Researcher: The target is a ricin B lectin domain-containing protein from Streptomycetaceae.

Target sequence: MKLRLAAALGTAAALVSLVAGSGTANAHVNVDNLVIGSSKFIDHHLGSVYGSYELSSTTYSTSAANSRWKVASAAPDTGYPNVQLRNDSSGRCVRATSASTVQMKSCNSQDPYQIWAMTQGAIGTQFFNFAVRSCLDNGNNSPYLFREEGCNRTNPYQSWFLVQ

Starting minibinder: MRRLFVMNREDELRFLKQFAENLAEKFDKAIEEGDEEKAREVVEKYKEIFHRIYSPEQREKVRKLIEEEGKERFTEEEIAILFELLED

The predicted pose of the binder on its target:
């Protein structure tokens, strides 16, 4: 009878431990060397290569600069961090290029199309772009944006695990 | 800091299920192809990913969670997979 309650309390305790290390209510984020892995395709992660405007989702590699990201607050908090996602290899930031498309472009913190709200999804972090009102979606390893009506906190295509 | 997202207990079970199912699918495909080396590499790669997500301390909490909820939420194969991932 207390199984659901005990489960919730147990999860809350575990989440508190993780939250203490993840920069929560302050919402200021400035973390280097992150892999942004797909919660849908566990061995895939976001990538960007020098000389390309493509945001890719590819097989996991812990050593490749094209797989490593800096996630840093670039706009005032709004209940969640508002960040840029900069790739170590390309030196570019993830930018919405329409309500449904995304590319790697020169980083510019004054460009609202490259500012992403980091929200808490059920199975990982989610990224929402208020300039186009769309969320980052893995698109079967060809990332794109899904309009807010199709953004779902439990959708693994729209969920990411961030690890150093 | 190894992981930057937060999950309640129900969401953690969903993530573990997603993880185990994804690994099982790739493992079973490699076995069907007769490629035992690829099957081993899949397990090693997913274990590396799992260990980046879950510190040793967090893995002990996950072990308890699976022991408490596992038979209701996971197949026997998924449970075996998760316990392999939990090992150092």
């Amino acid at each position: 009878m207390k199984l659901r309650l005990a489960a919730a309390l147990g999860t809350a305790a575990a989440l508190v431990s993780l939250v203490a290390g993840s920069g929560t209510a302050n919402a200021h984020v400035n973390v280097d060397n992150l892999v942004i892995g797909s919660s849908k395709f566990i061995d895939h992660h976001l990538g960007s290569v020098y000389g390309s405007y493509e945001l890719s989702s590819t097989t996991y590699s812990t050593s490749a600069a094209n797989s490593r990201w800096k996630v840093a607050s670039a706009a005032p908090d709004t209940g969640y961090p508002n960040v840029q996602l900069r790739n170590d290899s390309s030196g570019r930031c993830v930018r919405a290029t329409s309500a449904s498309t995304v590319q790697m472009k020169s980083c510019n913190s004054q460009d609202p199309y490259q500012i992403w709200a980091m929200t808490q999804g059920a199975i990982g972090t989610q990224f929402f772009n208020f300039a186009v009102r769309s969320c980052l979606d893995n698109g079967n390893n060809s990332p794109y944006l899904f309009r807010e009506e199709g953004c779902n906190r439990t959708n693994p295509y729209q969920s990411w695990f961030l690890v150093q | 800091m190894r992981r930057l997202f937060v999950m309640n207990r129900e969401d953690e079970l969903r993530f573990l299920k997603q993880f185990a199912e994804n690994l099982a699918e790739k493992f079973d495909k490699a076995i069907e192809e007769g490629d035992e080396e690829k099957a081993r590499e899949v397990v090693e790669k997913y274990k590396e990913i799992f260990h980046r997500i879950y510190s040793p301390e967090q893995r002990e909490k996950v072990r308890k969670l699976i022991e408490e909820e596992g038979k209701e939420r996971f197949t026997e194969e998924e449970i075996a997979i998760l316990f392999e991932l939990l090992e150092d």

Modeller: All structures and effects here are computed predictions, and none has been confirmed by experiment.

Researcher: The first trial puts valine in place of Asp11 and alanine in place of Arg14, in the binder's first helix. Asp11 touches target Ala122 and forms a salt bridge with target Arg153, while Arg14 rests on target Ile123. What happens?

Modeller: Predicted affinity is far lower, and no reliable complex emerges. Valine cannot keep the salt bridge and alanine has little reach, so either edit could be responsible. The starting design remains the baseline.

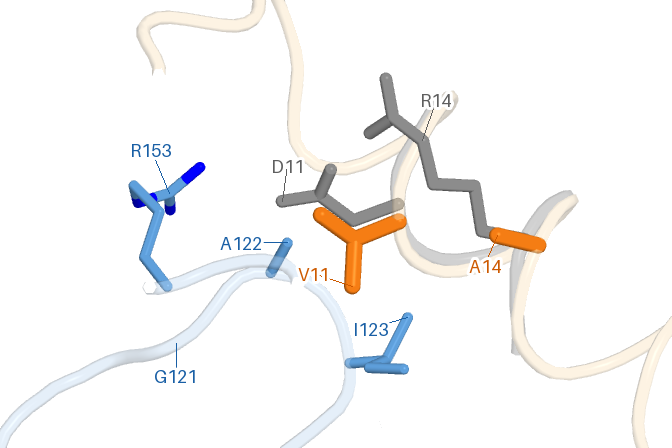
Valine at 11 and alanine at 14 near target Ala122, Ile123 and Arg153, with old side chains gray, new ones orange and target residues blue. Only one of the repeated predictions is pictured each time, with dashes for its possible hydrogen bonds; the description keeps to bonds found in a majority of the models.

Researcher: What about methionine in place of Phe19, which lies against target Ile42 from the same helix?

Modeller: It scores far below the baseline, with no dependable placement on the target. Both side chains are hydrophobic, so the ring's broad, rigid shape may matter.

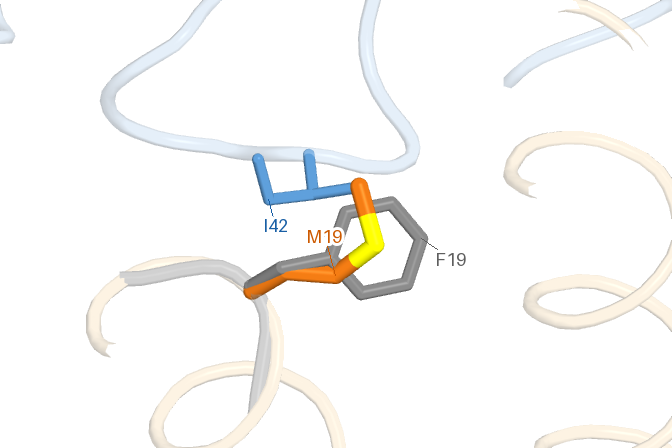
Methionine in place of Phe19, beside target Ile42.

Researcher: Take tyrosine in place of Phe5 with leucine in place of Gln18. Phe5, in the binder's opening loop, touches target Gly124. Gln18, in the first helix, hydrogen-bonds to the target backbone at Lys40 and touches Pro156.

Modeller: Predicted affinity is much lower, and the docking is uncertain. Leucine cannot make that hydrogen bond, and tyrosine adds a hydroxyl that may fit poorly. The two effects cannot be separated.

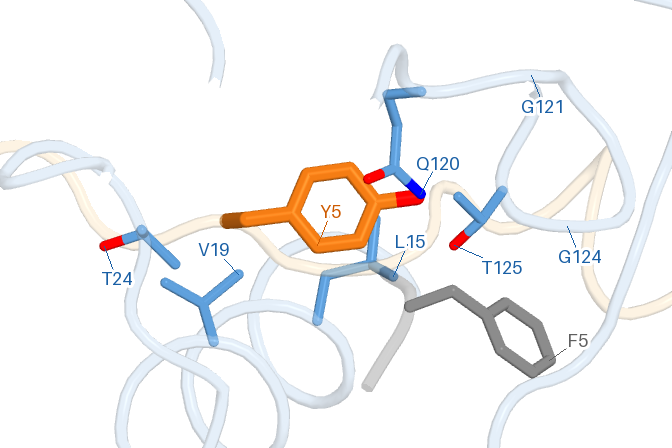
Tyrosine in place of Phe5, near target Gln120, Gly121 and Gly124.

Researcher: And aspartate in place of Arg52, in the second helix? The arginine hydrogen-bonds to target Thr62 and the backbone of target Gln164, and sits near target Arg68.

Modeller: This scores far above the baseline and replaces it. The binder shifts, and Asp52 forms a salt bridge with target Lys2 while packing against and hydrogen-bonding to target Tyr60. Binder Lys45 also bonds to Tyr60's backbone. The gain probably combines relief of repulsion from Arg68 with a short side chain that fits beside Tyr60.

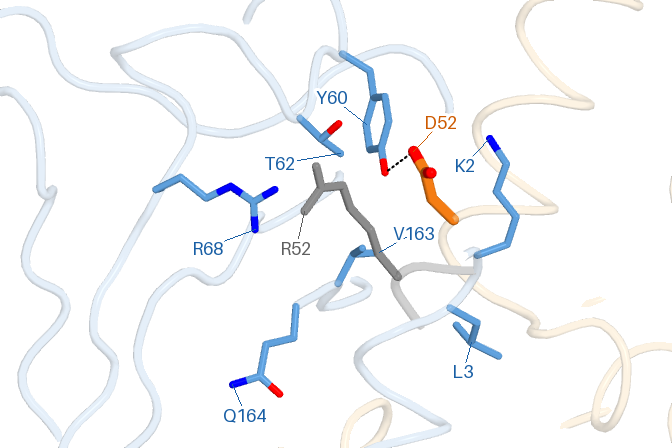
Aspartate in place of Arg52, among target Lys2, Tyr60, Thr62 and Arg68.

Researcher: With Asp52 in place, binder Gln18 hydrogen-bonds to the target backbone at Ser39 and touches Ser39 and Pro156. How does valine in place of Gln18 fare?

Modeller: Its predicted affinity is far lower. Val18 meets target Ile42 and Ile123 instead, and in the shifted pose binder Asp52 stops packing against target Tyr60. Hydrophobic contact apparently cannot replace glutamine's hold on the target loop.

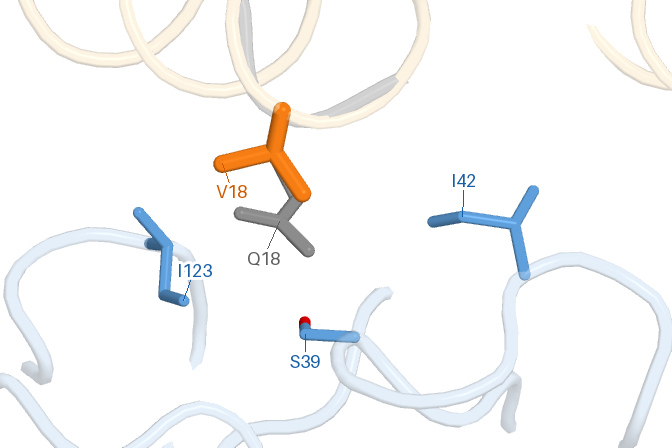
Valine in place of Gln18, with target Ser39, Ile42 and Ile123.

Researcher: Suppose asparagine goes in place of Gln18, at target Ser39, and arginine in place of Asp52, at target Lys2 and Tyr60.

Modeller: The pair lands far below the baseline. Asn18 keeps the backbone hydrogen bond but loses the packing. Arg52 again faces target Arg68, and binder Lys45 and Ile49 leave target Tyr60. Undoing the earlier gain could explain much of this, so asparagine's own effect is unclear.

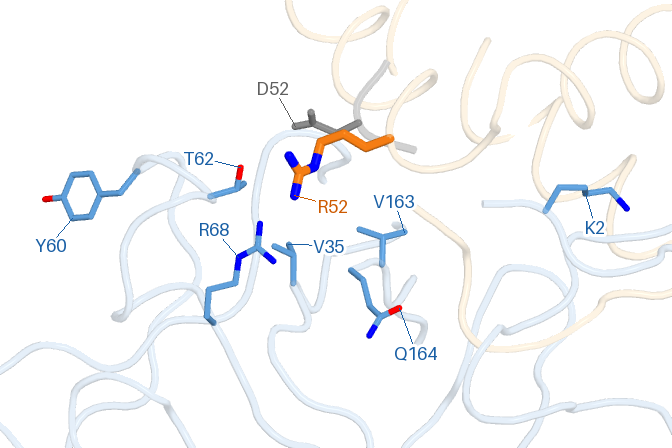
Arginine in place of Asp52, near target Lys2, Tyr60 and Arg68.

Researcher: Binder Tyr54, in the loop after the second helix, only grazes target Lys2. What does leucine in place of Tyr54 do?

Modeller: Predicted affinity is much lower. Leu54 makes no lasting target contact, and as the binder moves, its Gln18 lets go of target Ser39. Tyrosine may support the binder's own shape, but the contacts do not establish that.

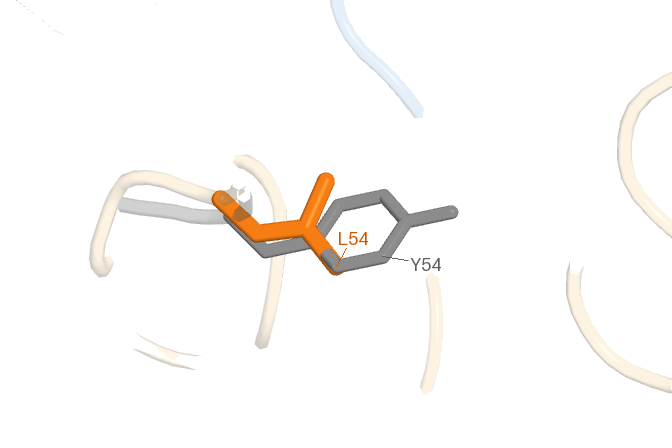
Leucine in place of Tyr54, with no target residue close enough to draw.

Researcher: How about glutamate in place of Asp52, the binder's link to target Lys2 and Tyr60?

Modeller: That scores far below the baseline. Glu52 hydrogen-bonds to target Thr62 and loses both of aspartate's partners, although the binder's opening loop gains contacts. Negative charge alone is evidently insufficient, and the extra methylene probably misplaces the carboxylate.

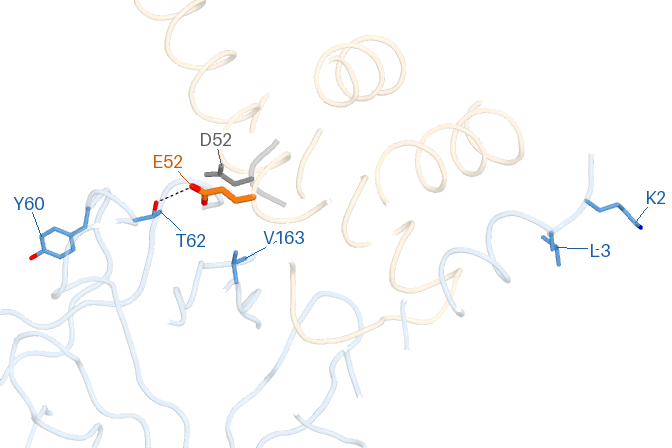
Glutamate in place of Asp52, near target Lys2, Tyr60 and Thr62.

Researcher: What follows from asparagine in place of Met1, which brushes target Leu162 from the binder's tip?

Modeller: A far lower predicted affinity. Asn1 has no persistent partner, and the pose changes, so binder Gln18 and Asp52 lose their packing on target Ser39 and Tyr60. Methionine's faint contact does little to explain so large an effect.

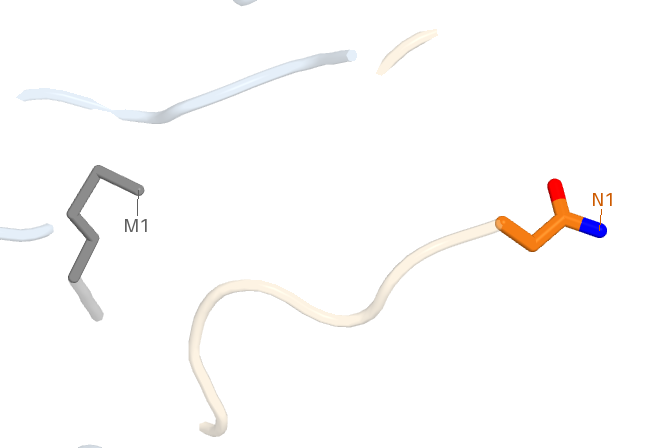
Asparagine in place of Met1, with no target residue within drawing range.

Researcher: Consider valine in place of Arg3 with arginine in place of Glu48. Arg3, in the opening loop, skims target Leu5, Ala6 and Leu162. Glu48, in the second helix, has no regular target contact.

Modeller: This variant scores above the baseline, and both edits carry forward. Val3 packs against target Leu162 and Gln164 and forms a backbone hydrogen bond with Leu162. Binder Met1 bonds to the backbone of target Gln164, and binder Leu4 reaches target Val29, though some contact with target Tyr60 is lost. Valine favors extended backbones, which plausibly helps the loop pair with the target's last strand. Arg48 stays off the target, but its contribution is not isolated.

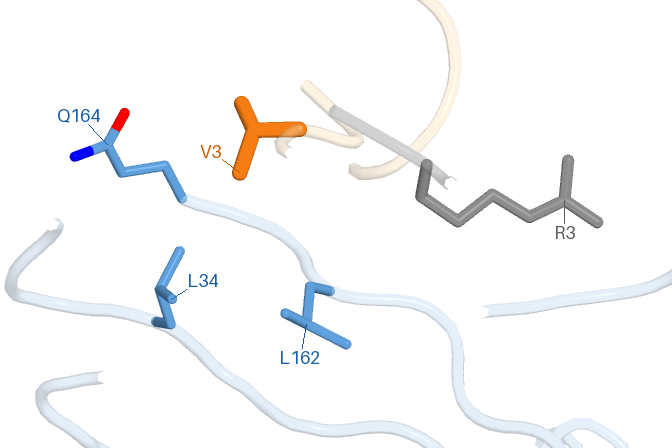
Valine in place of Arg3, alongside target Leu34, Leu162 and Gln164.

Researcher: Binder Ile53, in the second helix, rests on target Phe161. What about leucine in place of Ile53?

Modeller: Predicted affinity is far lower. Leu53 touches both Phe161 and target Val163, but the binder shifts and its Met1 and Val3 lose their backbone bonds. The different branching may disturb the pairing along that same target strand.

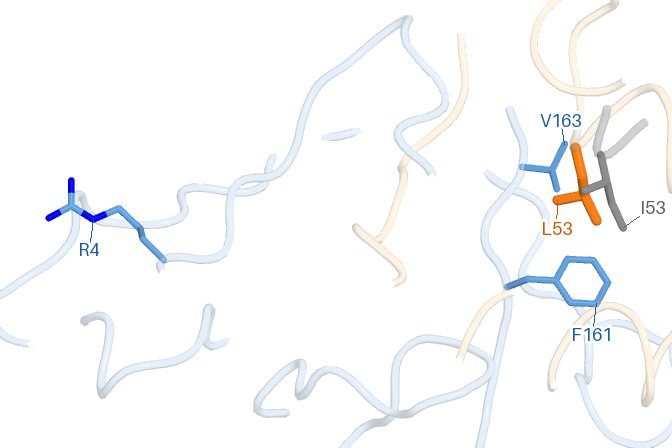
Leucine in place of Ile53, near target Phe161 and Val163.

Researcher: Now leucine in place of Met1 and lysine in place of Gln58. Met1 bonds backbone to backbone with target Gln164, while Gln58, in the third helix, stays off the target.

Modeller: Together they score far below the baseline. Leu1 hardly reaches Gln164, Lys58 finds no partner, and binder Val3 loses its backbone bond to target Leu162. A loosened opening loop is a likely cause, though either edit could produce it.

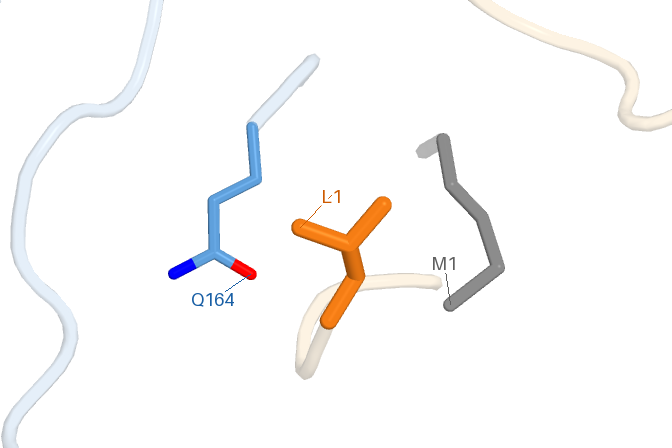
Leucine in place of Met1, near target Gln164.

Researcher: What if valine in place of Gln18 accompanies arginine in place of Asp52? Gln18 currently hydrogen-bonds to the target backbone at Ser39 and Lys40, and Asp52 to target Tyr60.

Modeller: Predicted affinity is lower. Val18 touches target Ile123, while Arg52 reaches target Thr62 and Val163 but sits near the like charge of Arg68. Binder Lys45 gains a salt bridge with target Asp43, which may partly offset the lost hydrogen bonds.

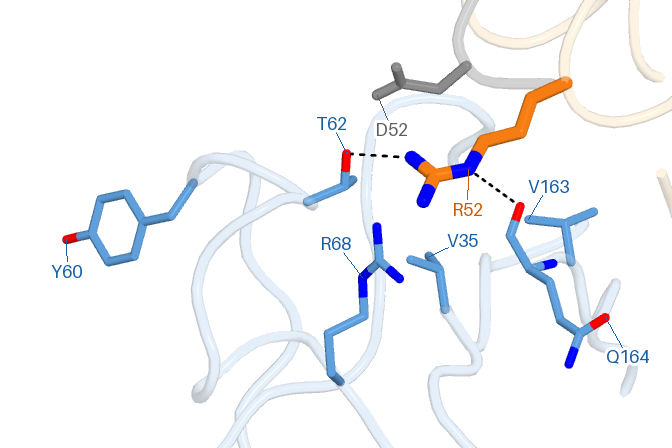
Arginine in place of Asp52, with target Tyr60, Thr62, Arg68 and Val163.

Researcher: Take aspartate in place of Glu12 and alanine in place of Ile53. Glu12, in the first helix, has no stable target contact, and Ile53 lies against target Phe161.

Modeller: The result is far below the baseline, with no trustworthy binding pose. Alanine probably leaves a gap at Phe161, though aspartate could also weaken the helix.

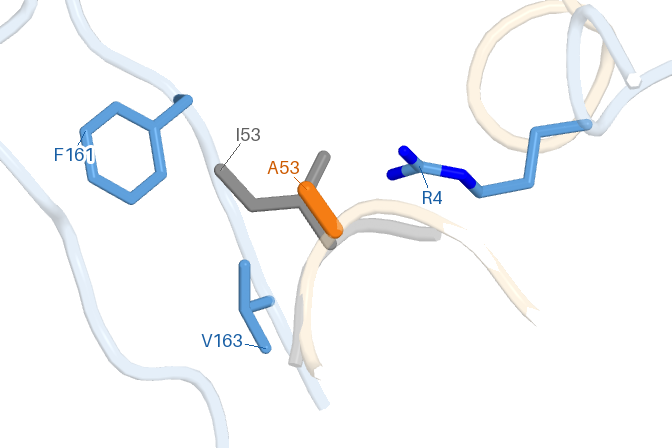
Alanine in place of Ile53, near target Phe161 and Val163.

Researcher: And arginine in place of Lys61, a third-helix residue with no sustained target contact?

Modeller: Predicted affinity is much lower. Arg61 also stays off the target, yet the pose shifts and binder Met1 and Val3 lose their backbone bonds. The contacts do not reveal why such a conservative edit does this.

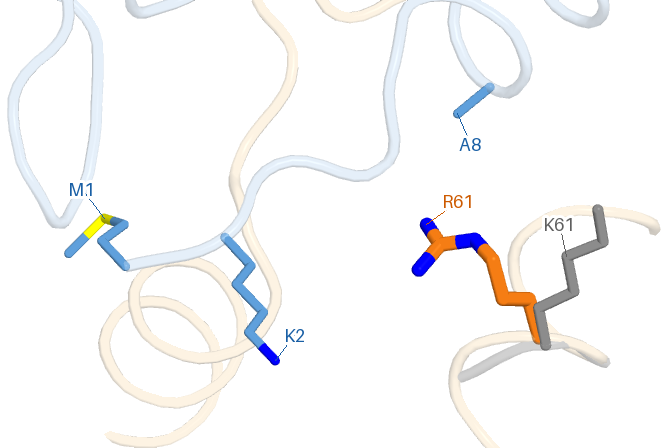
Arginine in place of Lys61, with target Met1, Lys2 and Ala8.

Researcher: How does asparagine in place of Phe19 do with tyrosine in place of Asp52? Phe19 covers target Ile42, and Asp52 hydrogen-bonds to target Tyr60.

Modeller: It scores far below the baseline, and no convincing complex forms. A small polar residue seems ill suited to Ile42, and tyrosine may be too bulky at 52, but neither effect is isolated.

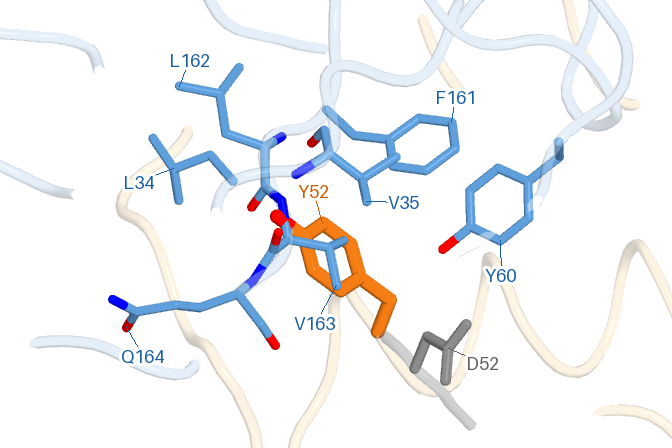
Tyrosine in place of Asp52, near target Tyr60, Phe161 and Val163.

Researcher: What about histidine in place of Met1 and tryptophan in place of Tyr46? Met1 holds the backbone of target Gln164, and Tyr46, in the second helix, touches target Ile42 and Asp43.

Modeller: Predicted affinity is far lower. His1 loses its hold, while Trp46 keeps tyrosine's partners. Binder Lys26 loses its salt bridge to target Asp43, and binder Gln18 its bond to target Lys40. The larger ring may displace the first helix, though histidine could also contribute.

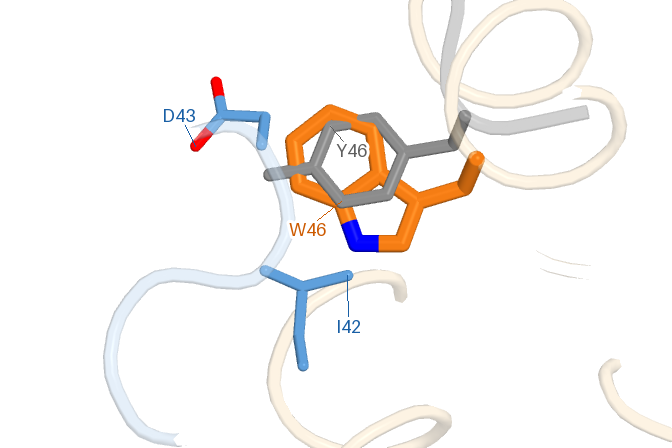
Tryptophan in place of Tyr46, beside target Ile42 and Asp43.

Researcher: Which design is best overall?

Modeller: The one carrying Val3, Arg48 and Asp52. It scores far above the start, and its predicted interface is confident.

Final sequence: MRVLFVMNREDELRFLKQFAENLAEKFDKAIEEGDEEKAREVVEKYKRIFHDIYSPEQREKVRKLIEEEGKERFTEEEIAILFELLED

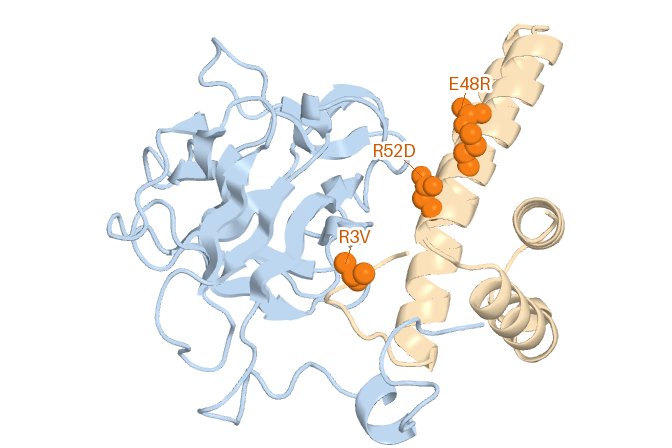
The final complex, with the target pale blue, the binder pale orange and side chains that differ from the start as orange spheres.

Researcher: What does this target want from a binder?

Modeller: The predictions favor an opening loop that pairs with the target backbone at Leu162 and Gln164, with methionine at binder position 1 and hydrophobic residues at 3 to 5. They favor hydrophobic cover for target Ile42, Ile123 and Phe161, supplied by binder Phe15, Phe19, Tyr46, Ile49 and Ile53. Around that patch, binder Gln18 and Asn22 bond to the target's loop backbone, binder Asp11 and Lys26 pair with target Arg153 and Asp43, and a short, acidic Asp52 meets target Tyr60.

They disfavor arginine or glutamate at 52, valine at 18, and even similar hydrophobic replacements at 19 and 53. Binder Tyr54 and Lys61 are also best kept, although they have little or no contact with the target.